The starting design is a nanobody modelled against an ATP-dependent zinc protease family protein from Piscirickettsia, with its CDR2 lying along one of the target's strands. All structures and binding outcomes here come from computation, and none has been measured.

Target sequence: MKQRTTKNVIITSLLIMLPLLNSANSIIGAVEHTKIPFIDESIRTRIDSGAKIGAISGFDLDIFNKSGKDYISFTFESPKGHIRHRFTLPIARYIHIKERRTQGSEQNKLAKRPVIVLPVCVGHTVKKVELSILDRRNFMYPILLGRDAIIKFNRLIDPAQRFITKPTCQESELTQ

Starting design: EVQLVESGGGLVQAGGSLRLSCVASGITVETSLLAWYRQPPGNERDWVATILGEIESYADSVKGRFTVSRDNAKNTLYLQMNSLEPEDTATYYCWDKKNKIWGQGTLVTVSS

Here is the predicted structure of the unmutated complex.
């Protein structure tokens, strides 16, 4: 009874579910180039983990209601060509801003700030991200991506790196 | 087999209004990136306005005067032009970004 020469060579076929290795391409720097719809230039963009909601540079803001829905128009000036684009799109929501750094005027005219949704290309990935609108023409970075956007891109930030990605999204991806 | 057919051009006095139409076939206007361009006499085509979903973008020269819109039931793109100036005189073209297709154009002449 019993003992066969059973080499139970249990070749456990190690079903190797190797996790997909994250490459260096999953890392972004403290600043990157991005693309947004309609703008032919790459946009220098600050990756700002200190802010929940990012921002896009805009001026001449006009908020209006159309068919019971709030819309905003603003002008974006491209950073190299200085081409002005007048954007009009729905307001997704409002946020309340209470910063002590507000200059001099005790009257805060923008106690609530409109938030829009734009497709943004980082590397080869497009995500729809929420942005507030601020006049940033005097700043180096027309776009800031905040924590909510950074989470959507699922990238790791290396603060020692700058401009290590290139926005290579197809135009059709920006239009979805 | 994509075709774009513009219409609605004509002669109008300065300060007047005009609405251009671009009837599409072979694409769905609701889901397409569509634009208006214009070509002034003796000049190159200039971008006027673009629409993508709920996002509109306008050239600075037409902001506040021109409005792009759609009628999805008629598969038609519109350009409403108000406060027309002689500098708006051009042939206006509808353009489909994805297929790189132009319409034949419609001439708008604004007299003073």
């Amino acid at each position: 009874m019993k003992q066969r020469t059973t080499k139970n060579v249990i070749i456990t076929s190690l079903l190797i579910m190797l996790p997909l290795l994250n490459s260096a391409n999953s890392i972004i720097g403290a600043v990157e180039h991005t693309k947004i719809p309609f703008i032919d230039e790459s946009i220098r963009t600050r990756i700002d983990s200190g802010a929940k909601i990012g921002a896009i540079s805009g001026f001449d803001l006009d908020i209006f209601n159309k068919s019971g829905k709030d819309y905003i128009s603003f002008t974006f000036e491209s950073p190299k060509g200085h081409i002005r684009h007048r954007f009009t799109l729905p307001i997704a929501r409002y946020i309340h801003i209470k910063e002590r750094r507000t200059q001099g005027s005790e009257q805060n005219k923008l106690a609530k700030r409109p938030v829009i949704v734009l497709p943004v290309c980082v590397g080869h990935t497009v995500k729809k991200v929420e942005l507030s609108i601020l006049d940033r023409r005097n700043f180096m970075y027309p776009i800031l991506l905040g924590r909510d956007a950074i989470i959507k891109f699922n990238r790791l930030i290396d603060p020692a790196q700058r401009f290590i990605t290139k926005p290579t999204c197809q135009e059709s991806e920006l239009t979805q | 087999e994509v075709q774009l057919v513009e219409s609605g051009g004509g002669l109008v006095q300065a300060g007047g209004s005009l609405r251009l139409s671009c009837v599409a076939s072979g694409i769905t206007v609701e889901t397409s990136l569509l634009a208006w361009y214009r070509q002034p006499p003796g000049n190159e085509r200039d971008w006027v306005a673009t629409i993508l979903g709920e996002i509109e973008s306008y050239a600075d020269s037409v902001k506040g005067r021109f409005t792009v819109s759609r009628d999805n039931a008629k598969n038609t793109l519109y350009l409403q032009m108000n406060s027309l100036e002689p500098e708006d005189t051009a042939t206006y073209y509808c353009w489909d970004k994805k297929n790189k297709i132009w319409g034949q154009g419609t001439l708008v002449t604004v007299s003073s």

Residues are numbered sequentially along each chain, without an antibody numbering scheme. Binder E56 and Y58 form backbone hydrogen bonds with target T88 and R86, respectively, while binder L33, T50, L52, I55 and S57 gather around F38 in a target loop. Binder E54 and K63 form salt bridges with target K69 and D60. Framework residues W47 and D60 of the binder rest on target H85 and R84, and K97 in CDR3 meets target E171.

Q: Suppose T31I is introduced into the binder. What happens to its binding?

A: It is predicted to weaken. Binder T31, in CDR1, has no stable contact with the target, and the variant cannot be placed reliably, so contacts do not explain the loss. The starting sequence remains the working design.

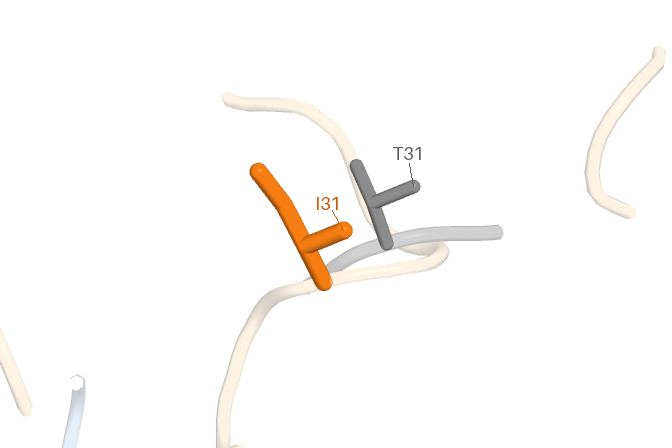
T31I is shown with no target residue near enough to draw; close-ups use gray for the old side chain, orange for the new and blue for the target. In every panel, a dashed line is a polar contact in that particular model; the text counts only contacts that most of the models share.

Q: Does binding get worse or better with L52K?

A: Much worse, by prediction. In CDR2, L52 lies against target F38 and T175, whereas the lysine candidate finds no convincing position. A long, charged side chain probably fits poorly beside the aromatic ring.

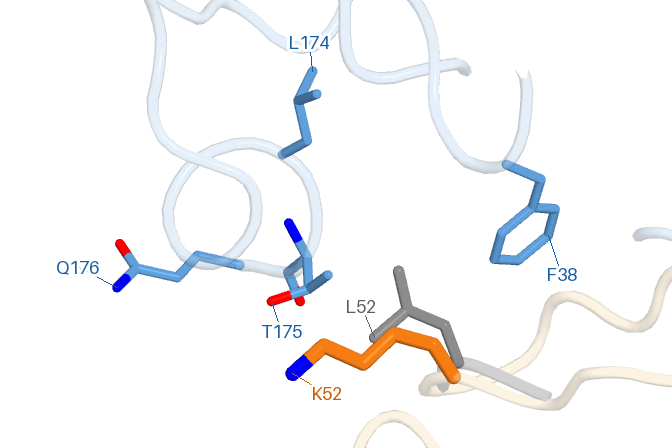
L52K is laid onto the earlier pose beside target F38, L174, T175 and Q176.

Q: Could L33Y cost the binder some of its grip?

A: No, the predicted grip stays about the same. L33 in CDR1 touches target F38 and T175. Tyrosine keeps the F38 contact and hydrogen-bonds to that residue's backbone, but no longer rests on T175. The trade appears even, and the working design keeps leucine.

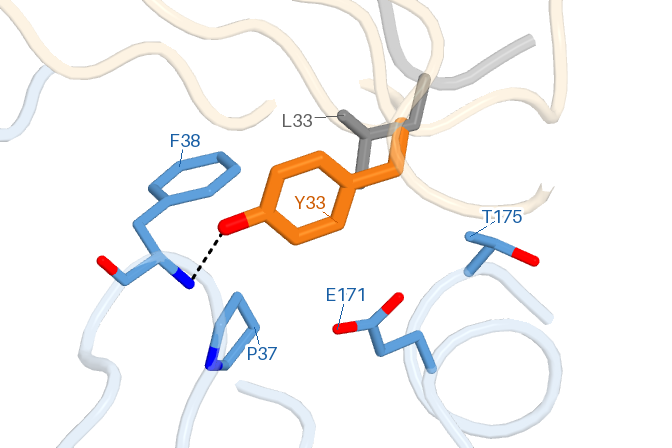
L33Y is shown with target P37, F38, E171 and T175.

Q: Suppose the binder receives K97Y. How does its binding respond?

A: It is expected to weaken. K97 in CDR3 rests against E171 in a target helix, and with tyrosine the binder's placement becomes uncertain. Removing a positive charge near this acidic residue may contribute.

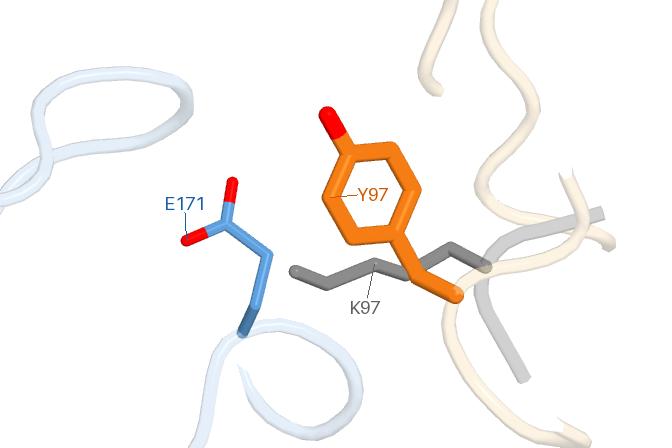
K97Y appears next to target E171.

Q: Is binding worse or better with the K97R candidate?

A: Worse, the prediction says. Arginine preserves the charge near target E171, yet gives no dependable binding arrangement. Charge alone therefore seems insufficient, and lysine's slimmer tip may matter too. K97 stays.

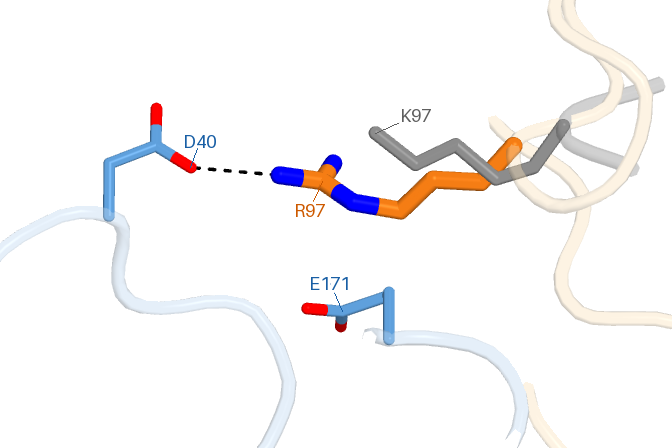
K97R is drawn with target D40 and E171.

Q: Could L52F loosen the binder's hold on the target?

A: Yes, the modelled hold loosens. Phenylalanine is hydrophobic, like the leucine that meets target F38 and T175, but this candidate has no well-defined placement. Together with the lysine result, that suggests limited room here.

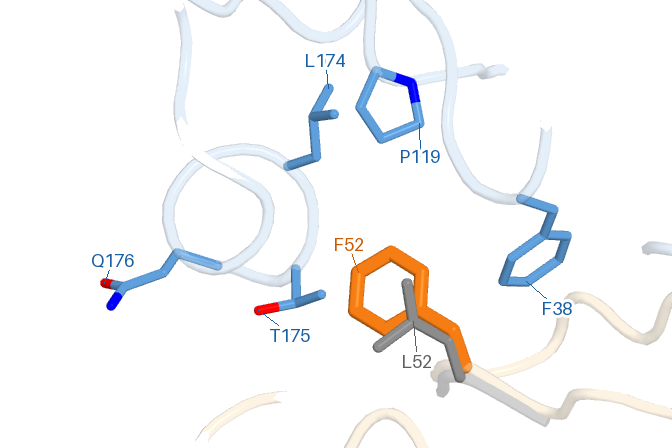
L52F is shown among target F38, P119, L174, T175 and Q176.

Q: Suppose S57D is made in the binder. What becomes of its binding?

A: It is predicted to weaken sharply. The small S57 of CDR2 sits against target F38, and the aspartate variant cannot be positioned with confidence. Burying a larger, negatively charged group beside that ring is plausibly costly.

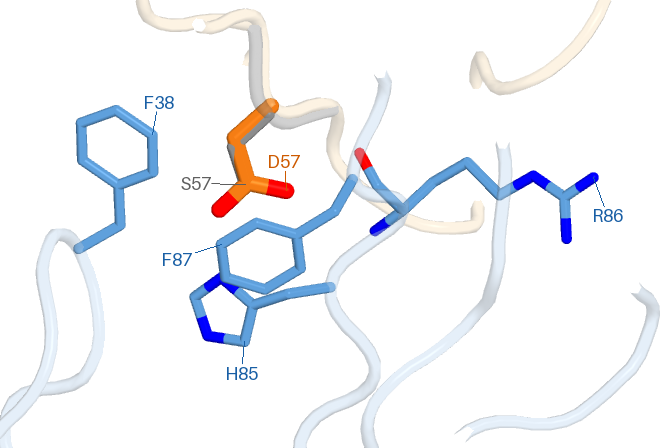
S57D is overlaid on the earlier pose with target F38, H85, R86 and F87.

Q: Can you tell whether binding gets worse or better with E56Y?

A: Worse, as computed. Binder E56 pairs with target T88 through its backbone, which tyrosine could do in principle. Even so, the candidate's placement is unreliable, and the contacts leave the reason open.

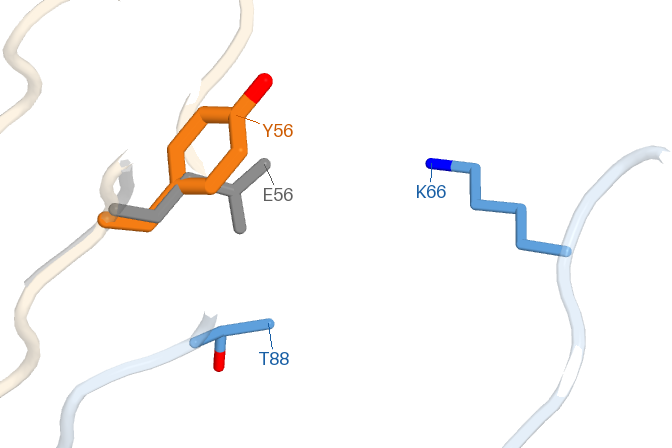
E56Y appears with target K66 and T88.

Q: Could the L33N substitution cost the binder some grip?

A: Yes, the predicted grip slackens. Leucine's contacts with target F38 and T175 give way to an uncertain arrangement. Since tyrosine is tolerated, polar asparagine may offer too little hydrophobic surface. The working design is still the starting one.

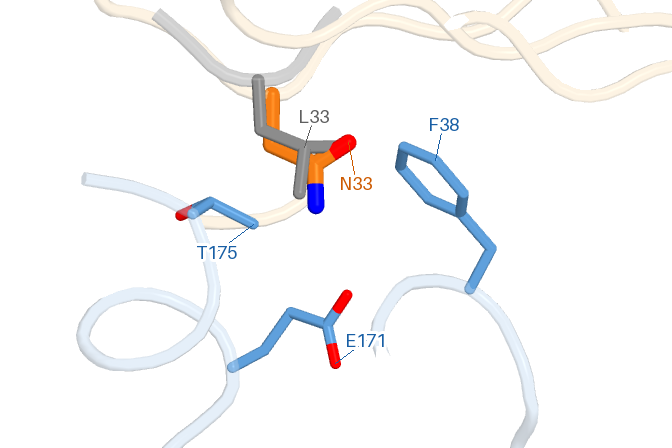
L33N is drawn beside target F38, E171 and T175.

Q: Suppose L52G is introduced. What happens to binding?

A: It is predicted to improve greatly. Glycine only grazes target F38 and T175, where leucine sits firmly against them, but binder S57 gains a contact with target F87. Removing the side chain may relieve crowding or let CDR2 bend into a closer fit, consistent with the losses for bulky lysine and phenylalanine. L52G joins the working design.

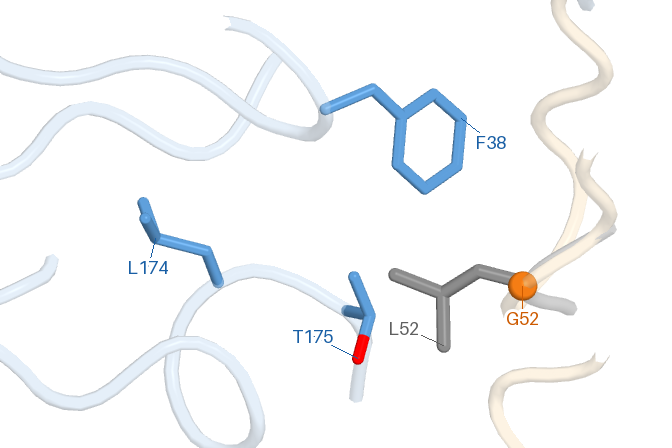
L52G is shown with target F38, L174 and T175.

Q: Does binding get worse or better when L33K is added to this working design?

A: Far worse, in the model. Binder L33 now touches target F38, E171 and T175. Lysine might seem a partner for E171, but no trustworthy complex emerges. As with asparagine, poorer hydrophobic cover for F38 is a likely cause, and leucine stays.

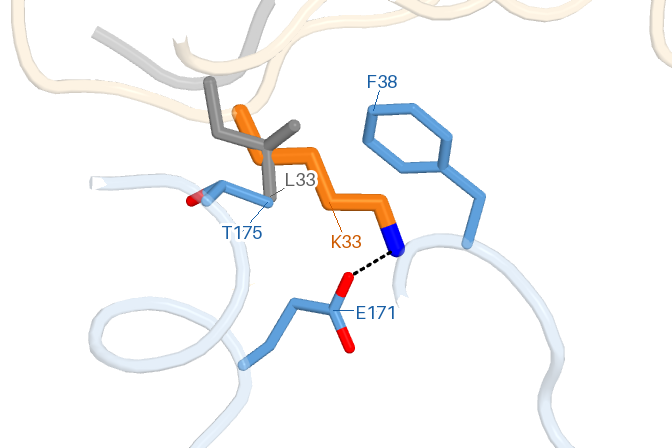
L33K appears beside target F38, E171 and T175.

Q: Could S57T take away some of the binder's grip?

A: Yes, the computed grip loosens considerably. In the working design, S57 touches target F38 and F87 and hydrogen-bonds to target H85. Threonine keeps both aromatic contacts but loses the bond. Its extra methyl group may crowd a site that also disfavors aspartate, and serine is retained.

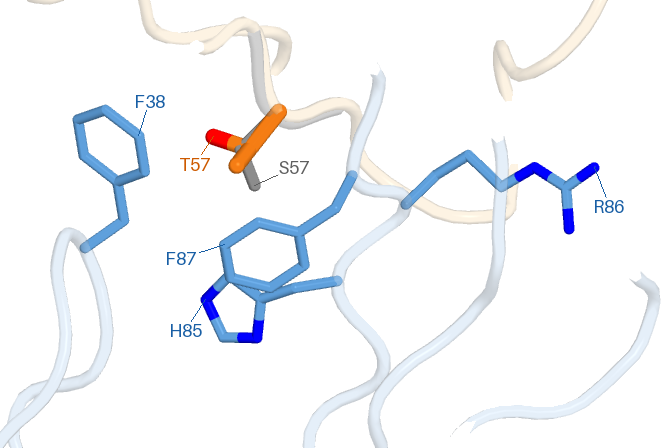
S57T is drawn with target F38, H85, R86 and F87.

Q: Suppose the working design receives T50I. How does its binding change?

A: It is expected to improve. Both side chains at this CDR2 position touch target F38, but isoleucine keeps threonine's branching while dropping its hydroxyl, which probably suits the nonpolar ring. Elsewhere, binder I55 reaches target P119, and binder K63 recovers the salt bridge to target D60 seen at the start. Binder S57 loses its hydrogen bond to target H85, suggesting that this bond alone does not explain the S57T result. T50I is carried forward.

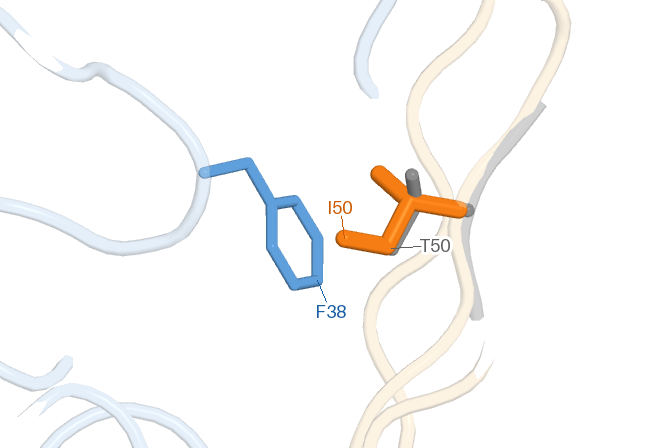
T50I is shown against target F38.

Q: Is binding worse or better with the E54I substitution?

A: Much worse, according to the prediction. E54 in CDR2 forms a salt bridge with target K69 and leans on target P90. Isoleucine preserves only the proline contact, so the missing charge pair is the likely cause. Glutamate stays.

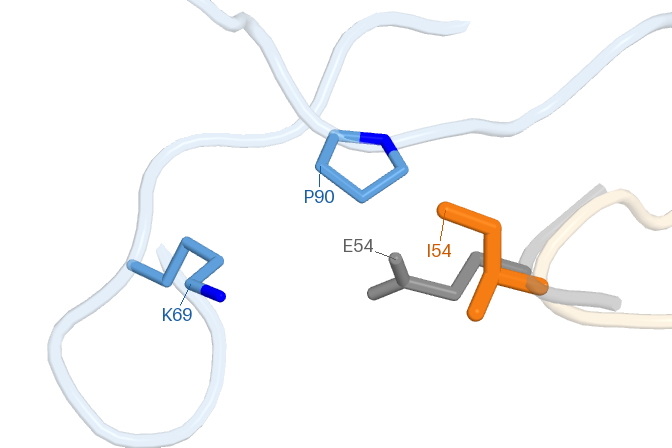
E54I appears with target K69 and P90.

Q: Could I55F cost the binder some of its hold?

A: Yes, the predicted hold weakens greatly. Binder I55 nestles among target F38, F87, L89 and P119, while the phenylalanine candidate has no clear placement. This hydrophobic pocket seems to suit a compact branched chain better than a broad, rigid ring.

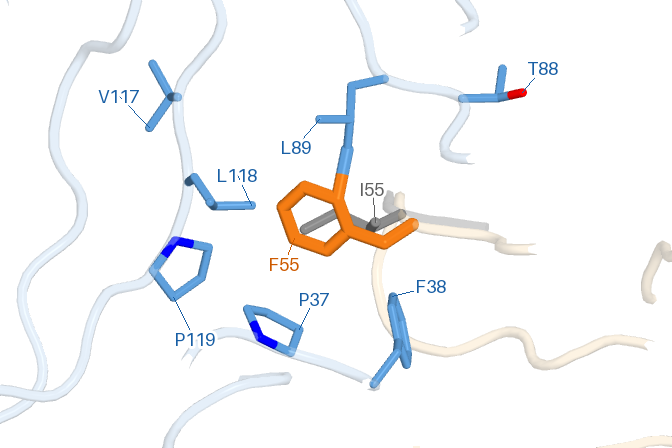
I55F is drawn among target residues including F38, L89 and P119.

The best design overall carries T50I and L52G. It is predicted to bind far better than the starting design, with moderate confidence in the modelled interface.

Final design: EVQLVESGGGLVQAGGSLRLSCVASGITVETSLLAWYRQPPGNERDWVAIIGGEIESYADSVKGRFTVSRDNAKNTLYLQMNSLEPEDTATYYCWDKKNKIWGQGTLVTVSS

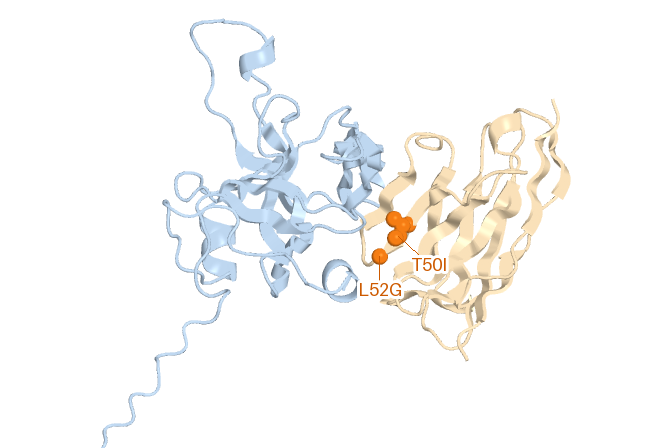
The final complex shows the target in pale blue and the binder in pale orange, with side chains that differ from the start as orange spheres.

The predictions favor a binder that surrounds target F38 with closely fitting hydrophobic side chains: isoleucine at binder positions 50 and 55, and leucine at 33, where tyrosine does about as well in the starting design. They favor small residues alongside these, with glycine at 52 and serine at 57. Backbone hydrogen bonds secure CDR2 in the final model, joining binder G53, E56 and Y58 to target T175, T88 and R86.

Around this core, the predictions favor matched charges: binder E54 with target K69, and binder K97, which in the final design touches target E171 and forms a salt bridge with target D40. Framework W47, D60 and K63 add contacts, though their importance is untested. On the binder, the predictions argue against asparagine or lysine at 33, added bulk at 52, 55 or 57, and replacing E54 with isoleucine or K97 with tyrosine or arginine. They also favor keeping binder T31 and E56, for reasons the contacts do not reveal.